A phenylalanine sits at the heart of this site on the UPF0251 protein Dole_1957, from Desulfosudis oleivorans. It projects from a strand whose backbone is open to pairing, next to a largely hydrophobic patch of helices. A 91-residue minibinder covers the patch with its first helix and pairs its first strand with the target's.

Target sequence: MPRPTKTRTVVSEPDVCYFKPRGVPLRMLREVGLTVDELEALMLADLQGLPHEEAGRHMNISRATFGRVVRKARKTVADALVNGMAIRIEGGNYLRTGPDGAVLFCGKCRQEWPVVSSGGTPHECPMCKKEEDKKAEK

Starting binder: SLRIRNFARVAALLMKRLFRRMVRAGAWELFSKDSTLRAIGERDDKAGILRITVYRVRPLEGGEEEEIPVWLREIPLAQLEAEAAAEEAQQ

Folding the sequences together gives this model.
Amino acid sequence: MPRPTKTRTVVSEPDVCYFKPRGVPLRMLREVGLTVDELEALMLADLQGLPHEEAGRHMNISRATFGRVVRKARKTVADALVNGMAIRIEGGNYLRTGPDGAVLFCGKCRQEWPVVSSGGTPHECPMCKKEEDKKAEK
Amino acid sequence: SLRIRNFARVAALLMKRLFRRMVRAGAWELFSKDSTLRAIGERDDKAGILRITVYRVRPLEGGEEEEIPVWLREIPLAQLEAEAAAEEAQQ
């Protein structure tokens, strides 16, 4: 199976953190995670109604990759709803575009770094790279 | 405001998926990152609608909260059923 060769693009990071049944404190609920790029896919397909090929272009991924992302996101939401679980919205690895320019985000390290238009900007998280380099030196 | 409208759009997306398949009454809520906005969705079978309300949330002493409504949308349940049927036909 081909791997994604491009970083997923998110137009704007939504100002949301979790979605849950009312009347139960969050700490008492089981949780599932929905990443920011997965939420973007849901918004493109289900809110805006875009065909997967067009939605994939917005996210800089293939139609097949978009299909996998949105199907996984829909399953996550369905599992939470059926089982009364909270959905925590955070993380993912993506390129965020906006009026202030493009920024890359690593969900593991929660690091952001800008994209340099002249090229050579690494899409790999610099903190993850530093950890790999440290291990190689020992 | 644009912030409230964008928050409400995410709330509508999630709540429409929730309520187009559930029969039982129950409320679900969406939280903003800073906890100053909350959306509450609930099904009103008598009126035949999904009601989505966005509140501005202000903390009160003693751990209680004040919820001030700032946005409201009512979506006919028949519309949700039609959207679900159309999506299944594409699957």

Each trial makes one or more changes to the running best, initially the starting binder. Every structure here, and every gain, loss or tie, is a computational estimate rather than a measurement.

## Trial 1: Aspartate in the first strand

W28D replaces a tryptophan nestled among the target's Phe19, Lys20, Pro21, Leu81 and Gly84. Predicted affinity falls steeply, and the model cannot place the binder reliably. Aspartate probably leaves this mostly nonpolar hollow unfilled while bringing a charge that is costly to bury.

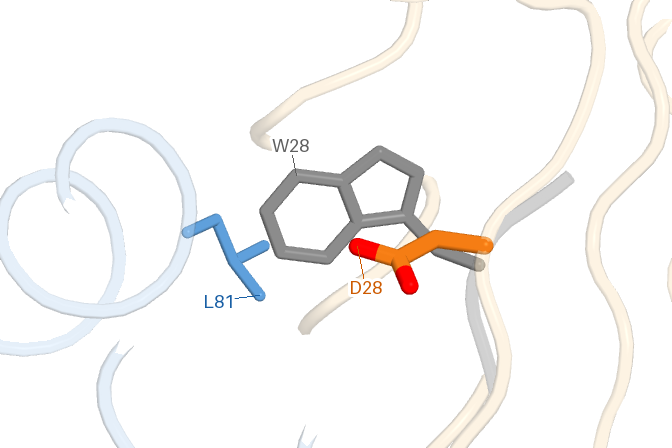
W28D near target Leu81, with the old binder overlaid on the new pose, the old side chain gray, the new one orange and target residues blue. Here and below, any dashes link polar atoms that lie close in one sampled model; a bond that most other predictions lack is treated as absent in the text.

## Trial 2: Positions 21 and 40

R21E reverses a helix charge with no steady target partner, and I40V shortens a second-strand residue touching target Arg22. The variant scores level with the running best. Glu21 meets target Leu81 and Val40 still reaches Arg22, suggesting little is disturbed. Neither change is kept.

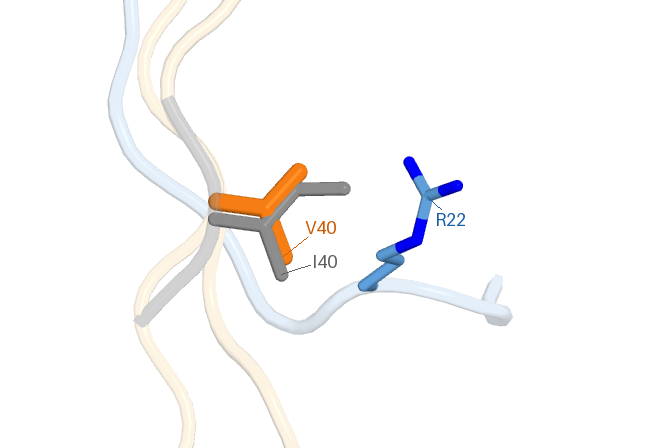
I40V beside target Arg22.

## Trial 3: Aromatics along the strand

E29Y replaces a glutamate that pairs with the backbone of target Lys20 and forms salt bridges to Lys20 and Arg22. L30F enlarges its neighbor, which rests on target Val16 and Phe19. By the model, this design is far less likely to bind, and no dependable pose emerges. Lost salt bridges, crowding or both could be responsible.

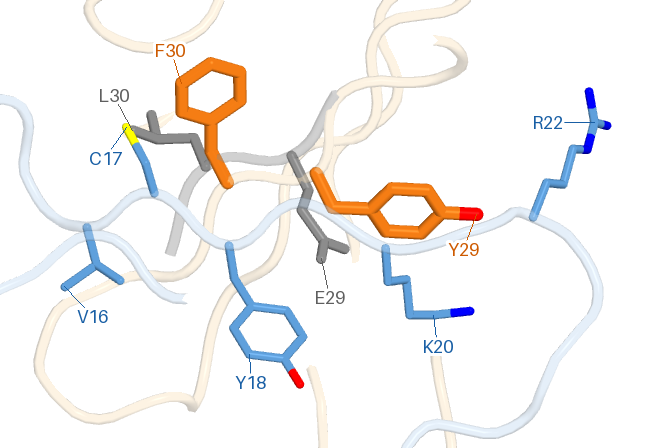
E29Y and L30F near target Val16, Tyr18, Lys20 and Arg22, with the old binder overlaid on the new pose.

## Trial 4: Three leucines and a loop

L14M, L18V and L30A alter leucines that touch, respectively, the target's Phe19, its Leu81, and both Val16 and Phe19. A27S alters a loop residue hydrogen-bonded to the backbone of target Arg22. The set is expected to reduce affinity. Met14 extends to target Val77 and Ile87, Val18 adds Phe19, and Ser27 keeps its contacts, but Ala30 loses Val16. Looser packing may contribute, though no single change can be blamed.

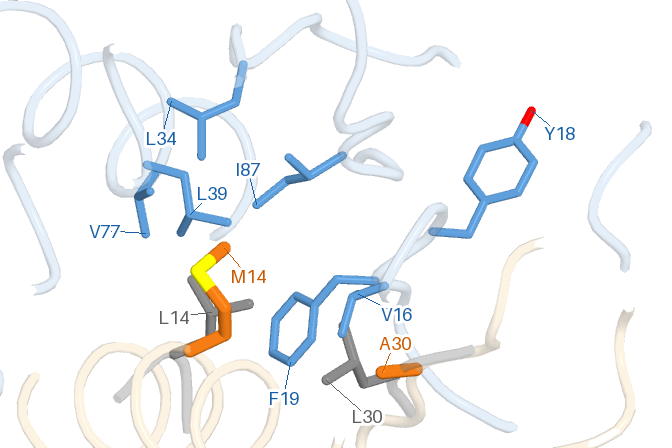
L14M and L30A among target Val16, Phe19, Val77 and Ile87.

## Trial 5: Facing the target's arginines

A27E puts an acid in the loop against target Arg22, while E87W removes a second-helix salt bridge to target Arg74. Predicted affinity holds about steady, and the starting binder stays. Glu27 gains a salt bridge to Arg22 and Trp87 leans on Arg74, so the effects may cancel, or both may be small.

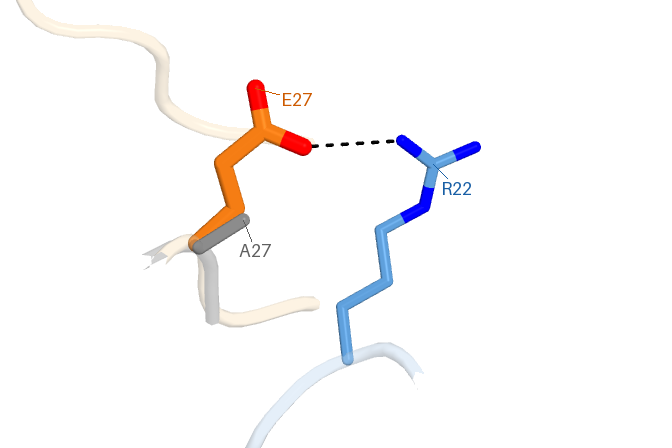
A27E beside target Arg22.

## Trial 6: Reshaping the hydrophobic face

V10I and L13W enlarge helix residues: Val10 touches target Val16, Leu39 and Met43, and Leu13 touches target Leu42, Met43, Asp46 and Leu47. With them come L30I, over target Val16 and Phe19, and E87Y, opposite target Arg74. The result scores far below the running best, with no trustworthy pose. Tryptophan may be too bulky at position 13, but its effect is not isolated.

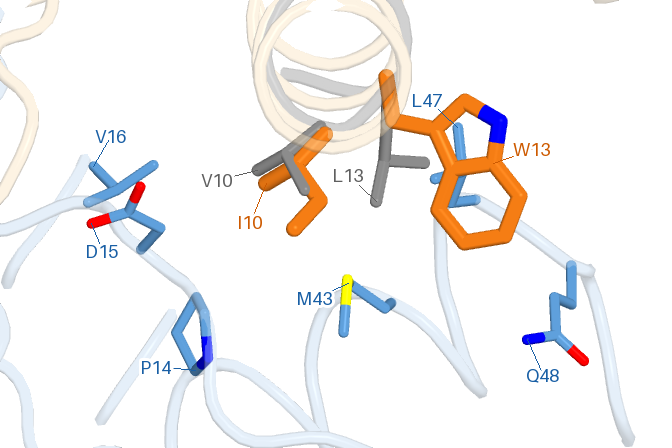
L13W and V10I near target Val16, Met43 and Leu47, with the old binder overlaid on the new pose.

## Trial 7: Isoleucine at 31

F31I changes a strand residue that pairs with the backbone of target Cys17 and Tyr18 and lies against Tyr18 and Lys20. Predicted affinity rises slightly, making this the running best. Ile31 has the same partners, so contacts don't explain the gain. Isoleucine's general preference for strands may help.

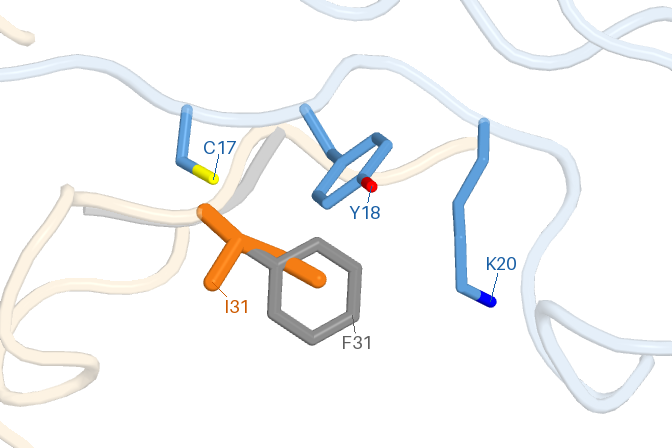
F31I alongside target Cys17, Tyr18 and Lys20.

## Trial 8: Glutamate alone at 21

R21E replaces an arginine that, in the new running best, rests on target Leu81. The variant is predicted to bind more weakly. Glu21 only grazes Leu81, and the binder's Arg9 and Val10 lose contacts too. The helix may sit less snugly, though the tie in trial 2 suggests this depends on context.

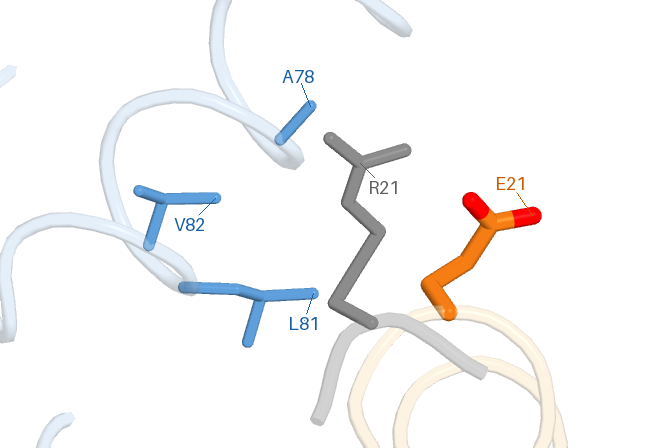
R21E near target Ala78, Leu81 and Val82.

## Trial 9: Phenylalanine at 9

R9F swaps a helix arginine lying on target Leu47 for an aromatic ring. This is expected to reduce affinity sharply. Phe9 still touches Leu47, but the binder's Val10, Trp28 and Ile31 all lose some packing. Perhaps the rigid ring shifts the whole binder where a flexible chain could adapt.

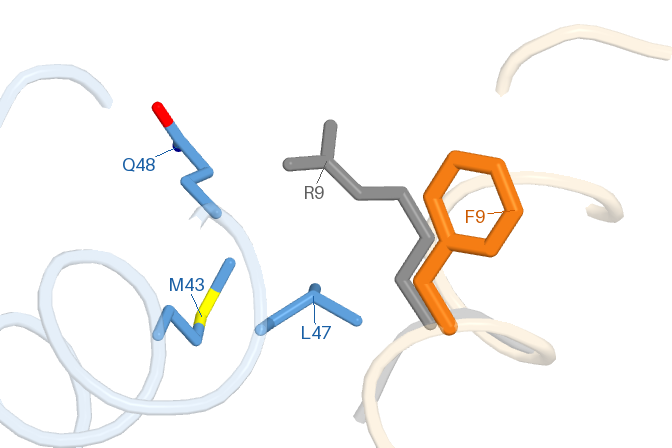
R9F near target Met43, Leu47 and Gln48.

## Trial 10: Polar residues on the helix

R9E and L13N change residues that both touch target Leu47, with Leu13 also covering target Leu42, Met43 and Asp46. The model finds binding far less likely and settles on no convincing arrangement. Asparagine probably covers this greasy surface poorly, and glutamate may be unwelcome near Asp46.

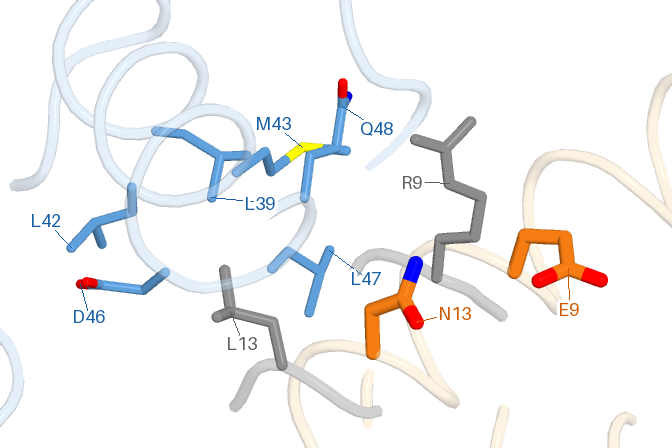
L13N and R9E facing target Leu42, Met43, Asp46 and Leu47.

## Trial 11: Proline in the loop

A27P alters the loop residue paired with target Arg22, alongside R21E over target Leu81. Predicted affinity is essentially unchanged, and neither is carried forward. Glu21 touches Leu81, and Pro27 keeps the backbone hydrogen bond. Proline has no amide hydrogen, so that bond presumably uses its carbonyl, which any residue can supply.

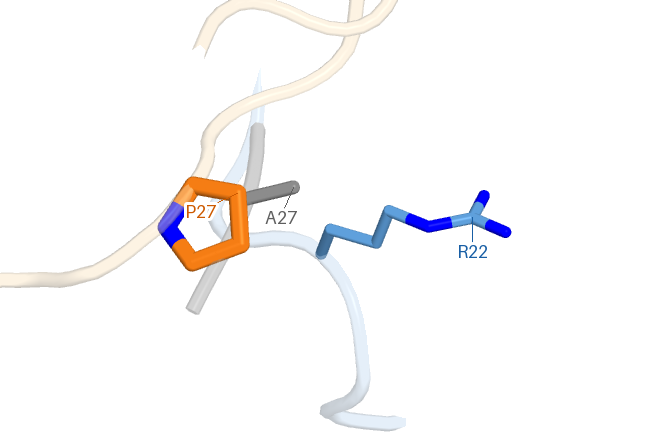
A27P beside target Arg22.

## Trial 12: A pair of hydroxyls

A27S changes the alanine against target Arg22, and W28Y changes the tryptophan between target Phe19, Pro21 and Leu81. The design scores slightly above the running best and takes its place. Tyr28 retains the packing and adds hydrogen bonds to the backbone of target Ala80 and Met85, while Ser27 keeps only its backbone bond. The new bonds may help, but either change could account for the gain.

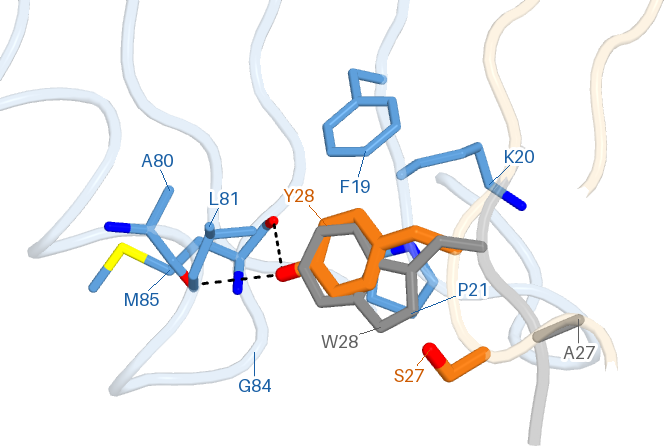
W28Y and A27S with target Phe19, Pro21, Ala80, Leu81 and Met85.

## Trial 13: Positions 25 and 28

A25H changes a residue near the helix's end with no steady target contact, and Y28W removes the tyrosine bonded to target Ala80 and Met85. By the model, binding is about as likely as before, so the running best keeps Tyr28. His25 finds no lasting partner, and Trp28 fills the hollow without those bonds, suggesting that aromatic bulk matters more than the hydroxyl.

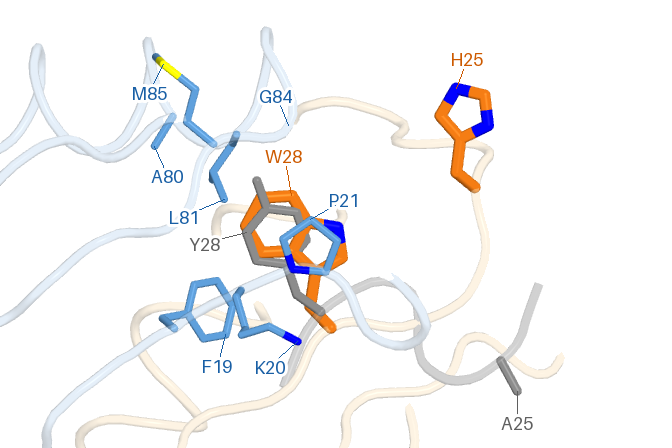
Y28W and A25H with target Phe19, Pro21, Ala80, Leu81 and Gly84.

## Trial 14: Around target Leu81

L18A and R21E change residues that rest on and brush target Leu81, respectively. They accompany A25H, at a position without steady contacts, and Y28W, in the hollow by target Phe19 and Pro21. This variant is predicted to bind more tightly, and all four changes enter the running best.

His25 now hydrogen-bonds to the backbone of target Val82 and Gly84. Glu21 lies against target Leu81 and Val82, Ala18 still touches Leu81, and Trp28 occupies the hollow. Only L18A and R21E distinguish this design from trial 13, so together they may let the helix settle where histidine can reach the target.

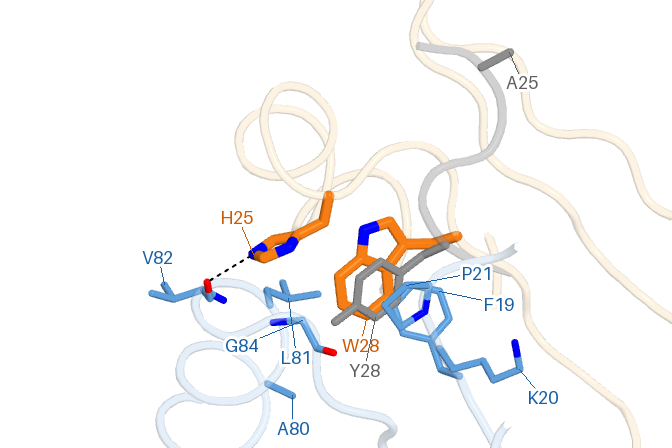
Y28W and A25H with target Phe19, Pro21, Leu81, Val82 and Gly84.

## Trial 15: Phenylalanine at 17

R17F removes a helix arginine that forms a salt bridge with target Asp46 but sits near the like-charged target Arg74. Predicted affinity barely moves, and Arg17 stays. Phe17 lies against target Leu42, Asp46 and Val77, so added packing and relief from repulsion plausibly offset the lost bridge.

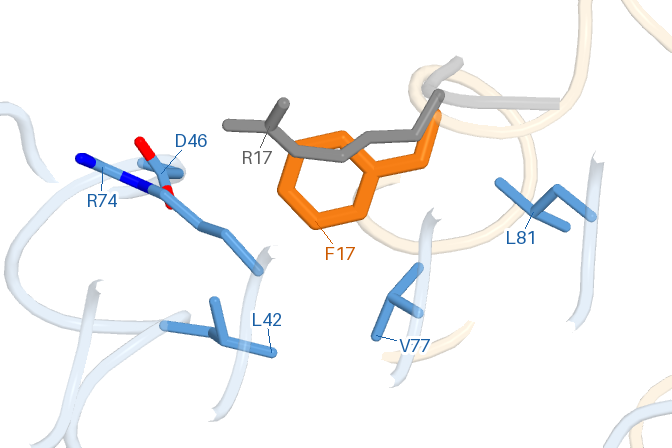
R17F among target Leu42, Asp46, Arg74 and Val77.

## Trial 16: Alanine alone at 30

L30A trims the strand leucine over target Val16 and Phe19. The variant scores about even with the running best and is not kept. Ala30 only skims target Val16, Tyr18 and Phe19. The leucine seems dispensable here, perhaps because its neighbors' backbone bonds hold the strand.

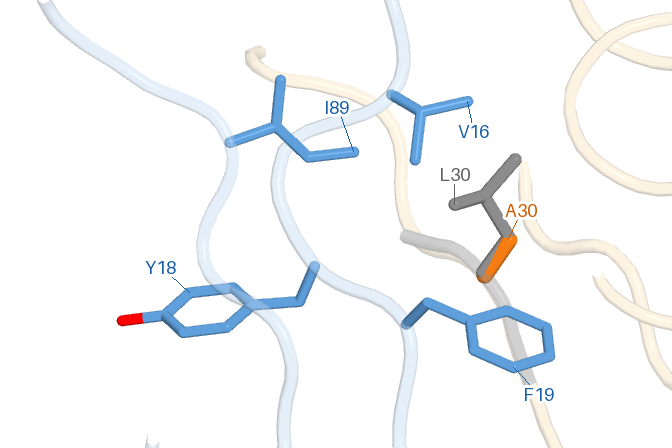
L30A over target Val16, Tyr18, Phe19 and Ile89.

## Trial 17: Tyrosine at 25, with company

H25Y replaces the histidine bonded to target Val82 and Gly84. It comes with L30A over target Val16 and Phe19, I40V beside target Arg22, and A84E at a second-helix position without steady target contact. The set is expected to leave affinity much the same, so the running best stands. Tyr25 keeps the bond to Val82 and lies along target Val82, Asn83 and Gly84, possibly trading a hydrogen bond for packing. Ala30 makes only glancing contact, Val40 retains Arg22, and Glu84 stays unengaged.

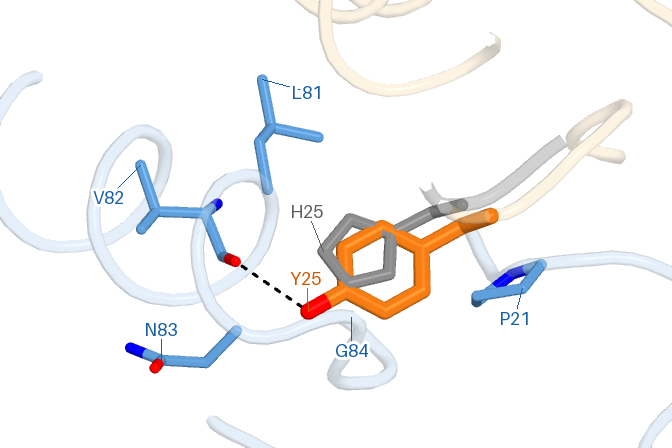
H25Y near target Val82, Asn83 and Gly84.

## The overall best

The design from trial 14 comes out on top and is predicted to bind far more tightly than the start, with a confidently modelled interface. It carries L18A, R21E, A25H, A27S and F31I, and position 28 is back to tryptophan.

Final binder: SLRIRNFARVAALLMKRAFREMVRHGSWELISKDSTLRAIGERDDKAGILRITVYRVRPLEGGEEEEIPVWLREIPLAQLEAEAAAEEAQQ

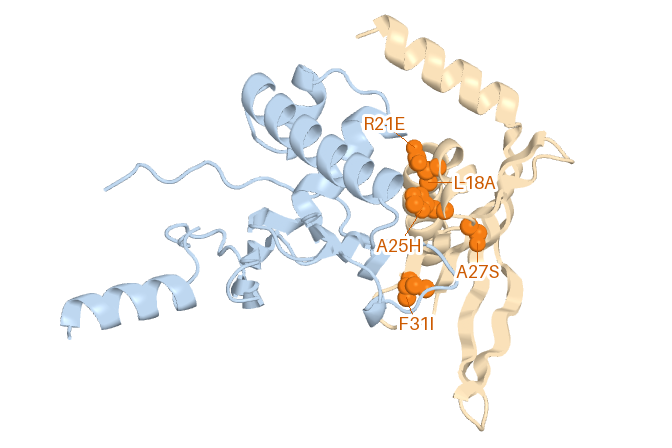
The whole final complex, with the target pale blue, the binder pale orange and side chains that differ from the start as orange spheres.

## What this target wants

The predictions favor a binder that pairs its backbone with target Cys17, Tyr18, Lys20 and Arg22, using binder positions 27, 29 and 31. Along that stretch they favor tryptophan or tyrosine at 28 and, slightly, isoleucine over phenylalanine at 31. Glu29 complements target Lys20 and Arg22, while position 27 appears permissive and 30 can shrink to alanine in the best design.

On the binder's helix, the favored design keeps Val10, Leu13 and Leu14 on the hydrophobic patch and Arg9 on target Leu47. Position 17 accepts arginine or phenylalanine. Ala18, Glu21 and His25 are best treated as a set, with histidine reaching the backbone of target Val82 and Gly84.

The predictions argue against aspartate at 28, phenylalanine at 9 and glutamate at 21 on its own. They also disfavor combinations that put bulky or polar residues at 13, or aromatics at both 29 and 30.